A binder for this site on the Ribonuclease P protein component from Flavobacteriales had to cover a hydrophobic patch, where a helix met neighbouring strands, while accommodating a rim rich in lysine and arginine. The structures and binding effects described here were all computed, and none was measured.

Target sequence: MKLTFGKNEKLKSRKAFDELFSDGKTFVSHPIRFVYKIKPKADYNIRVGVSVGKKKFKYAVDRNLLKRRAKEAYRLNKLLLEPNENYSVDLVMIYTSTKHQPFEVIEQSVKTLLEKLNEAIQTKKD

Starting minibinder, 84 residues: DYEEEERRIKKEVMKELNKLRDFADKLKKIAEGSKIAEEAVDYLQMNLDILELFIEVLDAEDAVVLLEKQKKFAEEVKEIVLNN

Backbone model:
């Protein structure tokens, strides 16, 4: 059985931002931070975005490289998120290092955070 | 034209966001030593990172609304930092 978590729906609404702002949760594993909101099941399983701040990385080529690495780490490891029929998730991955970290470091952090996120999803009580 | 105005407004929103980042950096130094103050500044910095992501995809009106909310939140964080 294939999981539907592989679809990268973009976070694109003011409502999604407001919910993350007002009630978002966070996990950190340097160089990645997850900011997430677990919501009653909607018409998607997970929506994912990636942020790399302009202050830390002035040039777009550097930010795009790091975004790509984080997205790929997520794509390769998204099956760590087990299916859940009760909840949908909005997730932002934030790159927090001032240095270009290699893919392997980024991937290990994303794996760790996906495991924590999965535990939070599967143990959530309404 | 409409699309040129949208891009100009978003560029201005990004400039204001960067001013808020600089403000948060100053507050972070003041907050050192207070767990409550440090957590408030960390939360503000996190929200600014999320807003930067959303500015790319929102229309200009929504981006302005969210920026103004973050300006108000930044003043609340300043109060927390100065009182703790």
């Amino acid at each position: 059985m294939k999981l539907t978590f592989g679809k990268n729906e973009k976070l694109k609404s003011r409502k999604a931002f407001d919910e993350l702002f007002s009630d978002g949760k966070t996990f950190v594993s340097h160089p990645i931070r997850f900011v997430y909101k677990i919501k009653p099941k909607a018409d998607y399983n997970i929506r994912v975005g990636v942020s790399v701040g302009k202050k830390k990385f002035k040039y777009a080529v550097d930010r795009n490289l790091l975004k790509r690495r984080a997205k790929e780490a997520y794509r390769l490891n998204k099956l760590l998120l087990e299916p859940n029929e009760n909840y949908s998730v909005d997730l932002v991955m934030i790159y927090t290092s001032t240095k270009h970290q290699p893919f392997e470091v980024i991937e290990q952090s994303v794996k760790t955070l996906l495991e924590k996120l999965n535990e939070a999803i599967q143990t959530k009580k309404d | 034209d409409y699309e040129e105005e949208e891009r100009r407004i978003k560029k201005e929103v990004m400039k204001e966001l960067n001013k808020l980042r600089d403000f948060a950096d100053k507050l972070k130094k003041i907050a050192e030593g207070s767990k409550i103050a440090e957590e408030a500044v960390d939360y503000l910095q996190m929200n600014l990172d999320i807003l930067e992501l959303f500015i790319e995809v929102l229309d200009a009106e929504d981006a302005v609304v969210l920026l103004e909310k973050q300006k108000k939140f930044a003043e609340e964080v300043k109060e927390i930092v100065l009182n703790n």

The binder's second helix lay across target Phe17, Phe21, Val35, Val92 and Ile94. Its first helix faced the target loop bearing Lys54 and Lys55, and its third ran beside target Arg14 and Asp18. Each trial altered the template, meaning the best design so far, and was compared with it. Substitutions were carried forward only when predicted binding improved.

Carrying p.Leu51Asp, the binder in the first trial was predicted to be far weaker than the template. Binder Leu51, in helix 2, had packed against target Phe17. The variant could not be placed reliably on the target, but the likely cost was a carboxylate losing water beside an aromatic ring that offered no hydrogen bonds in return.

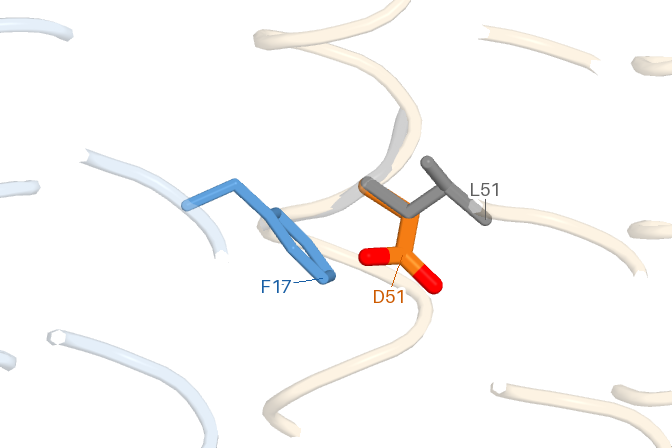
Close-up of p.Leu51Asp laid onto the template's pose, with the old side chain in gray, the new one in orange and target Phe17 in blue. Only one of the repeated predictions is pictured each time, with dashes for its possible hydrogen bonds; the text counts only contacts that most of the models share.

Against the template, the p.Leu58Met variant lost on predicted affinity. Binder Leu58, in the loop after helix 2, had rested on target Ser13 and Arg14. Methionine's contacts were uncertain. It is also hydrophobic, but its unbranched, flexible chain may have been more costly to hold in place.

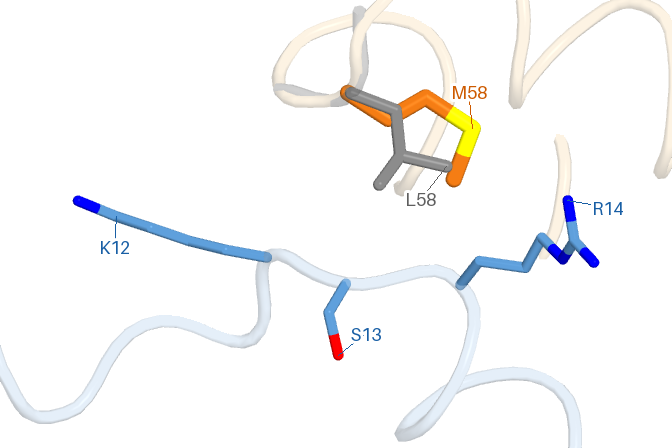
The p.Leu58Met substitution beside target Lys12, Ser13 and Arg14.

The computed consequence of p.Ile50Tyr was greatly weakened binding. From helix 2, binder Ile50 had reached into the patch formed by target Phe17, Val35 and Val92. No dependable pose emerged for the variant, though a bulky ring with a polar tip plausibly did not fit that space.

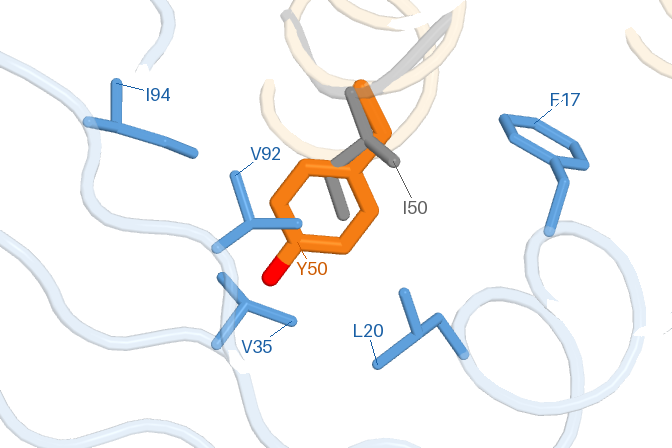
The p.Ile50Tyr variant laid onto the template's pose, near target Phe17, Val35 and Val92.

Swapped into the template, p.Leu53Gln severely impaired modelled binding. Binder Leu53, one turn further along helix 2, had packed against Gly49 and Val92 in the target's strands. The new arrangement was unresolved. Glutamine is close to leucine in size, which pointed to its polar amide as the mismatch with this nonpolar surface.

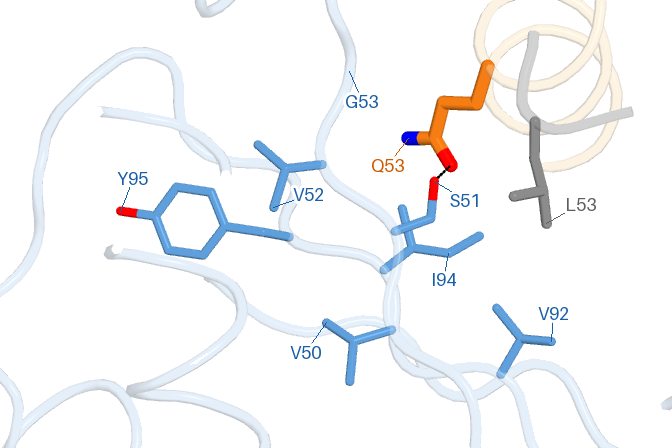
The p.Leu53Gln substitution with target Val50, Ser51, Val92 and Ile94.

With p.Asp49Trp in place, predicted binding fell. Binder Asp49, in helix 2, had lain against target Ile94 and hydrogen-bonded through its own backbone to target Ser51. Tryptophan retains those backbone atoms, but a different side chain could have disturbed their approach. The modelled complex was too uncertain to confirm this.

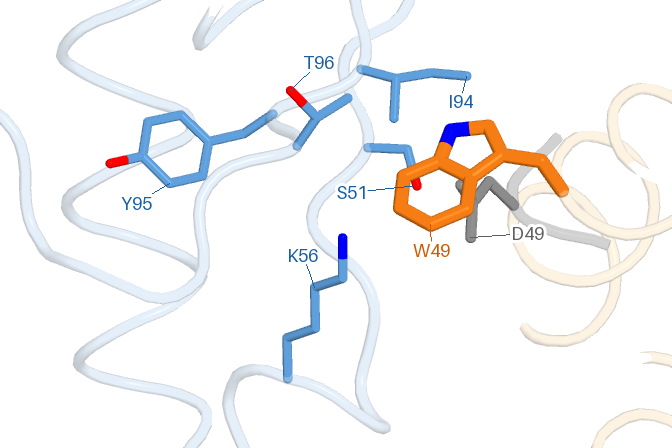
The p.Asp49Trp substitution near target Ser51, Lys56 and Ile94.

Compared with the template, p.Leu66Met produced roughly equivalent predicted binding. Binder Leu66, in helix 3, had touched target Arg14 and Phe17, and methionine kept these contacts while reaching target Asp18. Elsewhere, binder Asp42 gained a salt bridge to target Arg33, but binder Ile50 left target Val92 and binder Lys69 approached the like charge of target Arg14. Gains and losses may have cancelled, and leucine stayed.

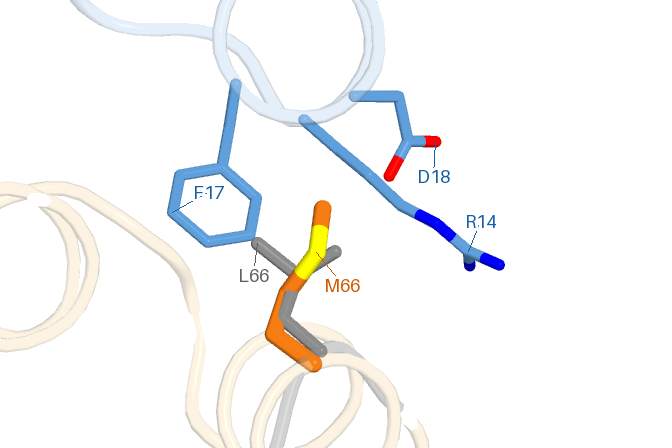
The p.Leu66Met substitution beside target Arg14, Phe17 and Asp18.

Carrying p.Phe54Leu, the binder was expected to be weaker than the template. Binder Phe54, in helix 2, had contacted target Leu11, Ser13, Ala16, Phe17 and Leu20. Leucine kept the hydrophobic character but replaced a flat ring with a branched chain. Without a trustworthy pose, the contacts did not explain the loss.

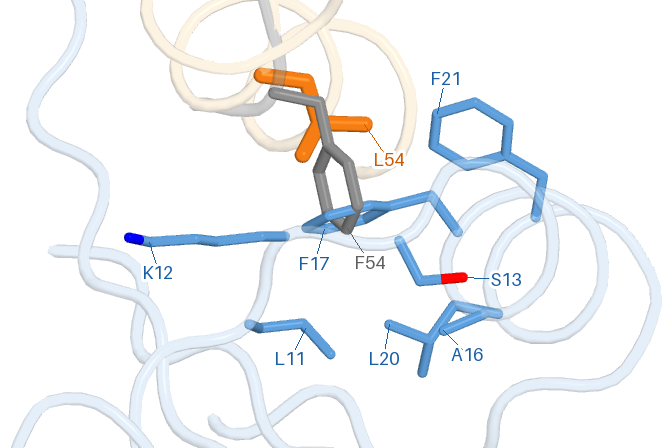
The p.Phe54Leu substitution among target Leu11, Ser13, Ala16, Phe17 and Leu20.

Against the template, p.Met14Lys/p.Leu66Arg lost heavily on computed affinity. Binder Met14, in helix 1, had leaned on target Lys54, and binder Leu66 on target Arg14 and Phe17. Each substitution put a positive charge where a neutral side chain had touched a basic residue, so repulsion was a reasonable inference. The new contacts were unclear, however, and the trial could not apportion the loss.

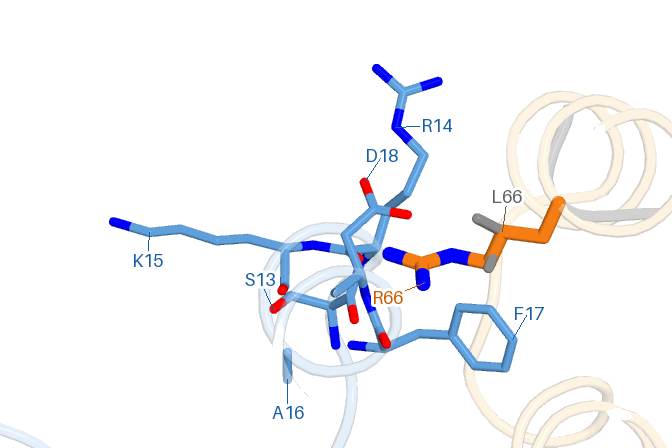
The p.Leu66Arg substitution, with the variant laid onto the template's pose, near target Arg14, Phe17 and Asp18.

The predicted consequence of p.Asp22Leu/p.Asp25Met was weakened binding. Both aspartates, in the binder's first helix, had formed salt bridges with target Lys55. The variant had no well-defined placement, but neither replacement could pair with a charge. Lost attraction was the likely cause, although the share of each position remained unknown.

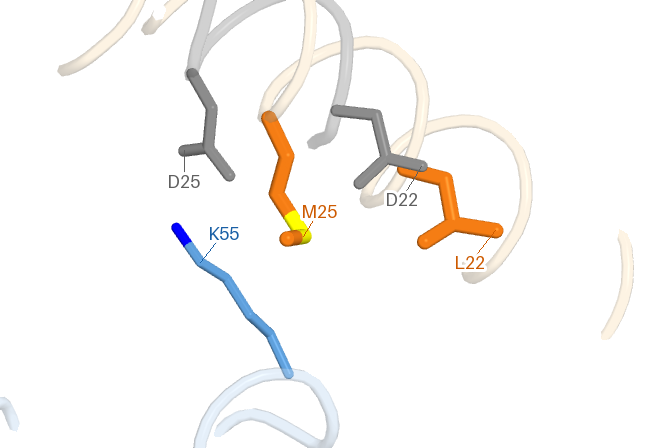
The p.Asp22Leu/p.Asp25Met substitutions beside target Lys55.

Introduced into the template, p.Asp49Leu impaired predicted binding. Leucine might have seemed a natural partner for target Ile94, which binder Asp49 had touched, yet the variant settled into no convincing pose. The aspartate's charge may have suited this generally basic site even without a salt bridge.

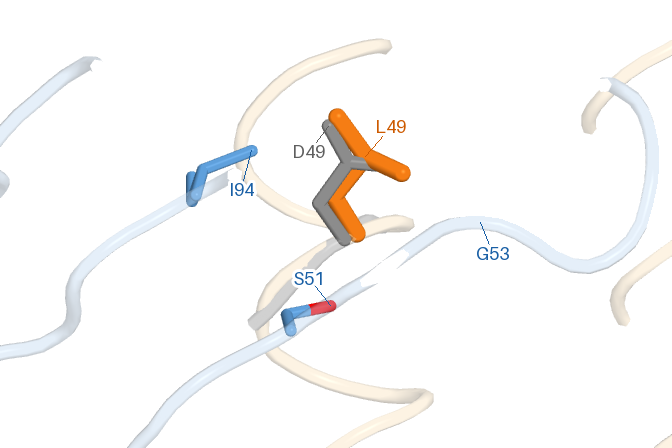
The p.Asp49Leu substitution with target Ser51, Gly53 and Ile94.

With p.Leu66Glu in place, modelled binding fell. Glutamate could in principle have paired with target Arg14, but no reliable structure supported that, and binder Leu66 had also covered target Phe17. Together with the tolerated methionine, this suggested that the position preferred a nonpolar side chain.

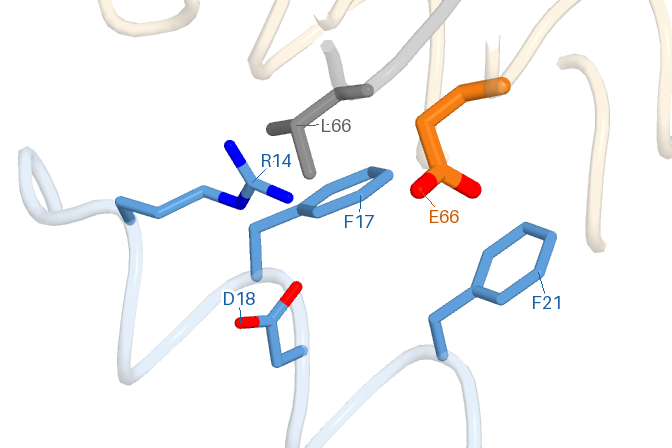
The p.Leu66Glu substitution near target Arg14, Phe17, Asp18 and Phe21.

Relative to the template, p.Asp49Met produced looser predicted binding. Whether the contacts with target Ser51 and Ile94 survived could not be established. Aromatic, branched and flexible replacements had now all fared worse, implying that the small size or negative charge of binder Asp49 mattered more than added hydrophobic surface.

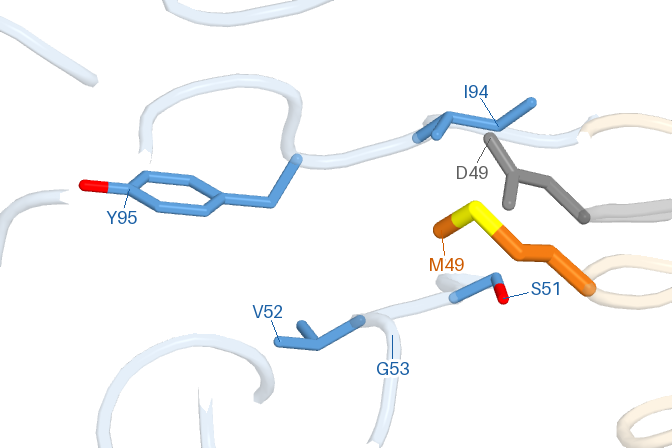
The p.Asp49Met substitution beside target Ser51, Val52, Gly53 and Ile94.

Carrying p.Asp62Lys, the binder was predicted to be weaker than the template. Binder Asp62, in helix 3, had lain against target Arg14 and formed a salt bridge with it. The lysine's position was in doubt, but reversing the charge presumably exchanged attraction for repulsion. The starting design remained the template.

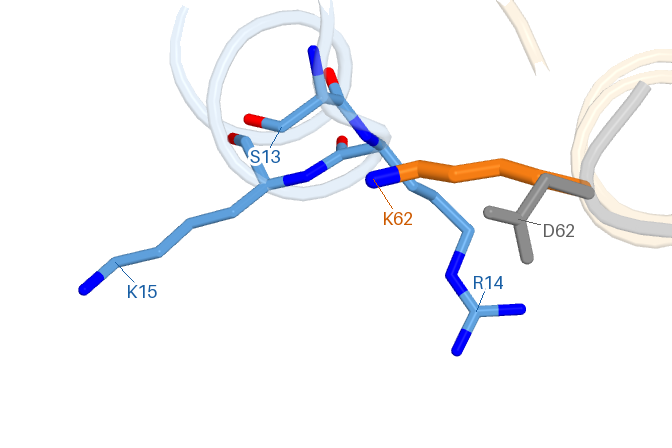
The p.Asp62Lys variant laid onto the template's pose, beside target Ser13, Arg14 and Lys15.

Swapped into the template, p.Tyr43Arg/p.Ile50Val boosted computed binding. In helix 2, binder Tyr43 had hydrogen-bonded to the backbone of target Phe21, whereas Arg43 reached the backbone of target Leu20 and Gly24. Arginine's guanidinium group is well suited to donating hydrogen bonds to carbonyls near a helix end. The smaller binder Val50 kept target Phe17 and Val92 but lost Val35, and binder Asp42 gained a salt bridge to target Arg33. Neither substitution could be credited alone, and both entered the template.

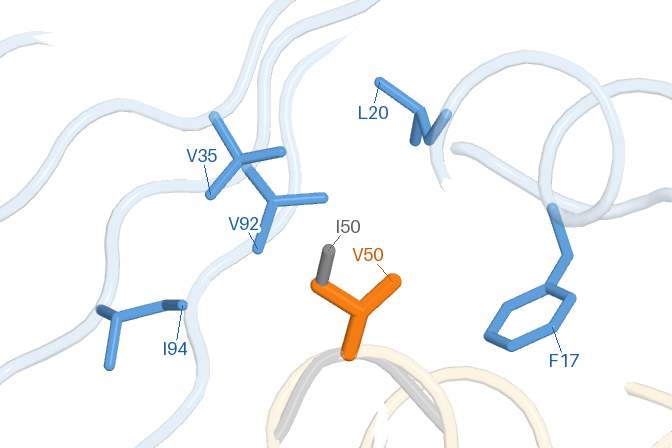
The p.Ile50Val substitution among target Phe17, Leu20, Val35, Val92 and Ile94.

With p.Asp42Gln in place, predicted binding fell below that of the new template. Binder Asp42, in helix 2, had paired with target Arg33, which the neutral glutamine only grazed. Binder Arg43 also lost its hydrogen bond to target Leu20, and binder Leu53 its contact with target Val50. The salt bridge may therefore have helped seat a longer stretch of the helix.

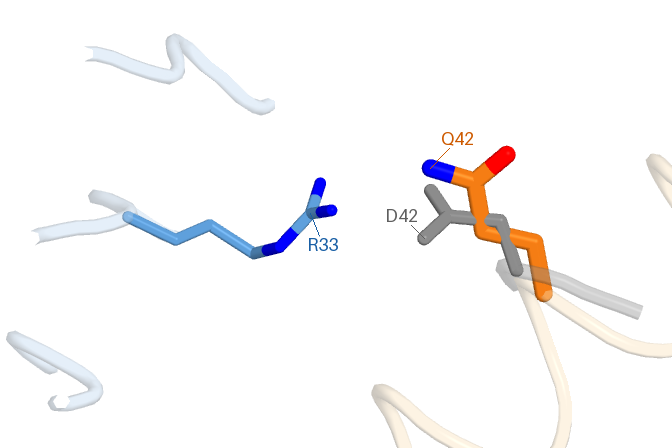
The p.Asp42Gln substitution beside target Arg33.

Compared with the template, p.Arg21Met produced tighter modelled binding. Binder Arg21, in helix 1, had packed against target Lys55, and methionine did the same without bringing like charges together. That relief probably outweighed the contacts lost between binder Phe54 and target Leu11 and between binder Val57 and target Lys12. The substitution was carried forward.

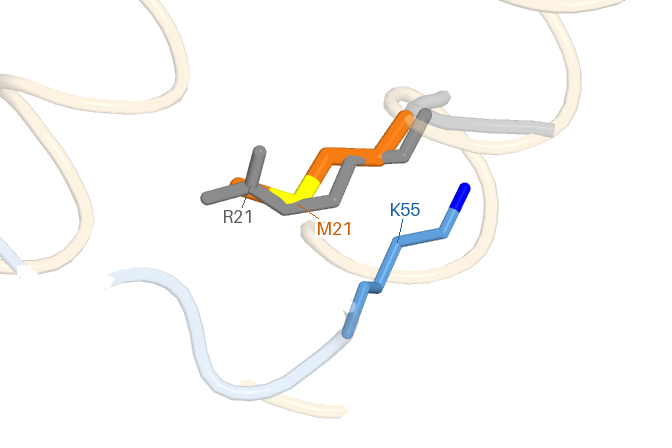
The p.Arg21Met substitution beside target Lys55.

Carrying p.Leu51Phe, the binder was predicted to be stronger than the template. By this stage binder Leu51 only brushed target Phe21, whereas phenylalanine packed against target Phe17. Binder Phe54 regained target Leu11 and binder Leu58 met target Arg14, although binder Lys69 drew near that arginine's like charge. A larger nonpolar side chain seemed to suit the aromatic surface where aspartate had fared so poorly, and it joined the template.

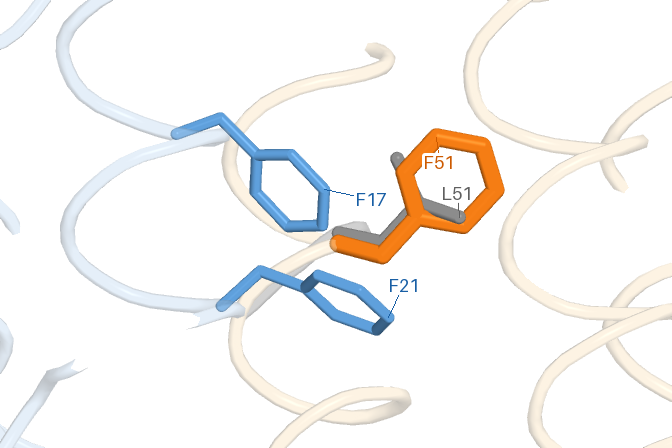
The p.Leu51Phe substitution with target Phe17 and Phe21.

Against the template, the p.Phe54Ala variant won by a wide margin on predicted affinity. Binder Phe54 had spanned target Leu11, Ser13, Ala16, Phe17 and Leu20, of which alanine retained only Phe17. Around it the interface rearranged. Binder Asn47 gained a hydrogen bond to the backbone of target Phe21, and binder Val50 and Phe51 came to rest on that residue. Binder Phe51 and Leu66 left target Phe17, and binder Lys69 moved clear of target Arg14.

The bulky ring may have prevented the neighbouring residues from settling, despite its broad contact. Leucine had perhaps been too large to give the same relief, though it was tried in a different template. Alanine was carried forward.

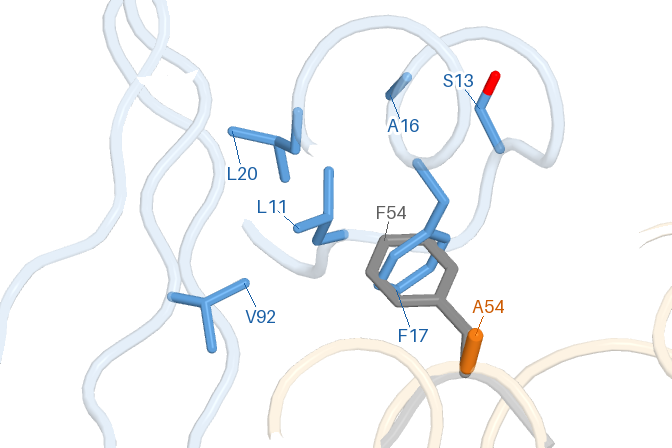
The p.Phe54Ala substitution among target Leu11, Ser13, Ala16, Phe17, Leu20 and Val92.

The computed consequence of p.Asp25Glu was essentially preserved binding. Binder Asp25 now made only glancing contact with target Lys55, and the longer glutamate found no lasting partner. Keeping the same charge at the edge of the interface apparently changed little, so aspartate stayed.

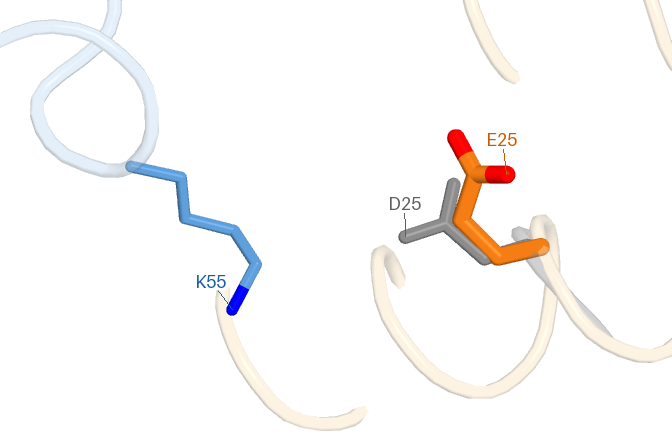
The p.Asp25Glu substitution near target Lys55.

The best design of the series carried p.Arg21Met/p.Tyr43Arg/p.Ile50Val/p.Leu51Phe/p.Phe54Ala. It was predicted to bind far better than the starting design, and its interface was modelled with confidence.

Final sequence: DYEEEERRIKKEVMKELNKLMDFADKLKKIAEGSKIAEEAVDRLQMNLDVFELAIEVLDAEDAVVLLEKQKKFAEEVKEIVLNN

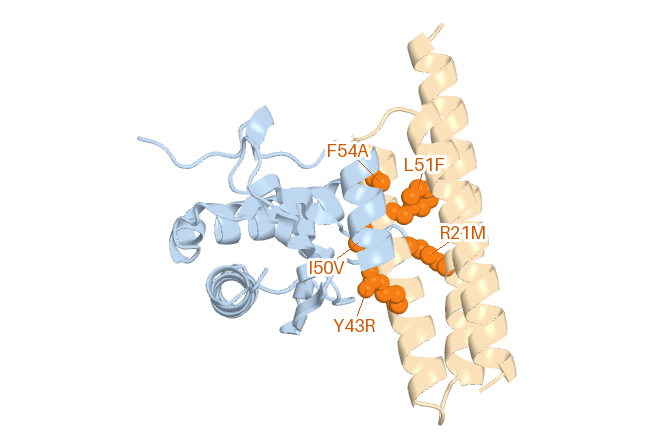
The whole final complex, with the target in pale blue, the binder in pale orange and the side chains that differ from the start as orange spheres.

For this target, the predictions favored a nonpolar face on binder helix 2, with side chains sized to fit over target Phe17, Phe21, Val35 and Val92. That meant a compact Val50, an aromatic Phe51, an aliphatic Leu53 and a very small Ala54. Beside this face, they favored leucine at binder position 58 and leucine or methionine at 66.

Around the rim, the predictions favored acids opposite basic residues, with binder Asp22, Asp42 and Asp62 meeting target Lys55, Arg33 and Arg14, respectively. Hydrogen bonds ran from binder Arg43 and Asn47 to the backbone around target Phe21, and from the backbone of binder Asp49 to target Ser51. Neutral binder Met14 and Met21 lay against the target's loop lysines. The changes to avoid, by the same predictions, were polar groups or excess bulk in the hydrophobic centre, hydrophobic replacements for binder Asp49, removal of the paired acids, and positive charges facing target Arg14, Lys54 or Lys55.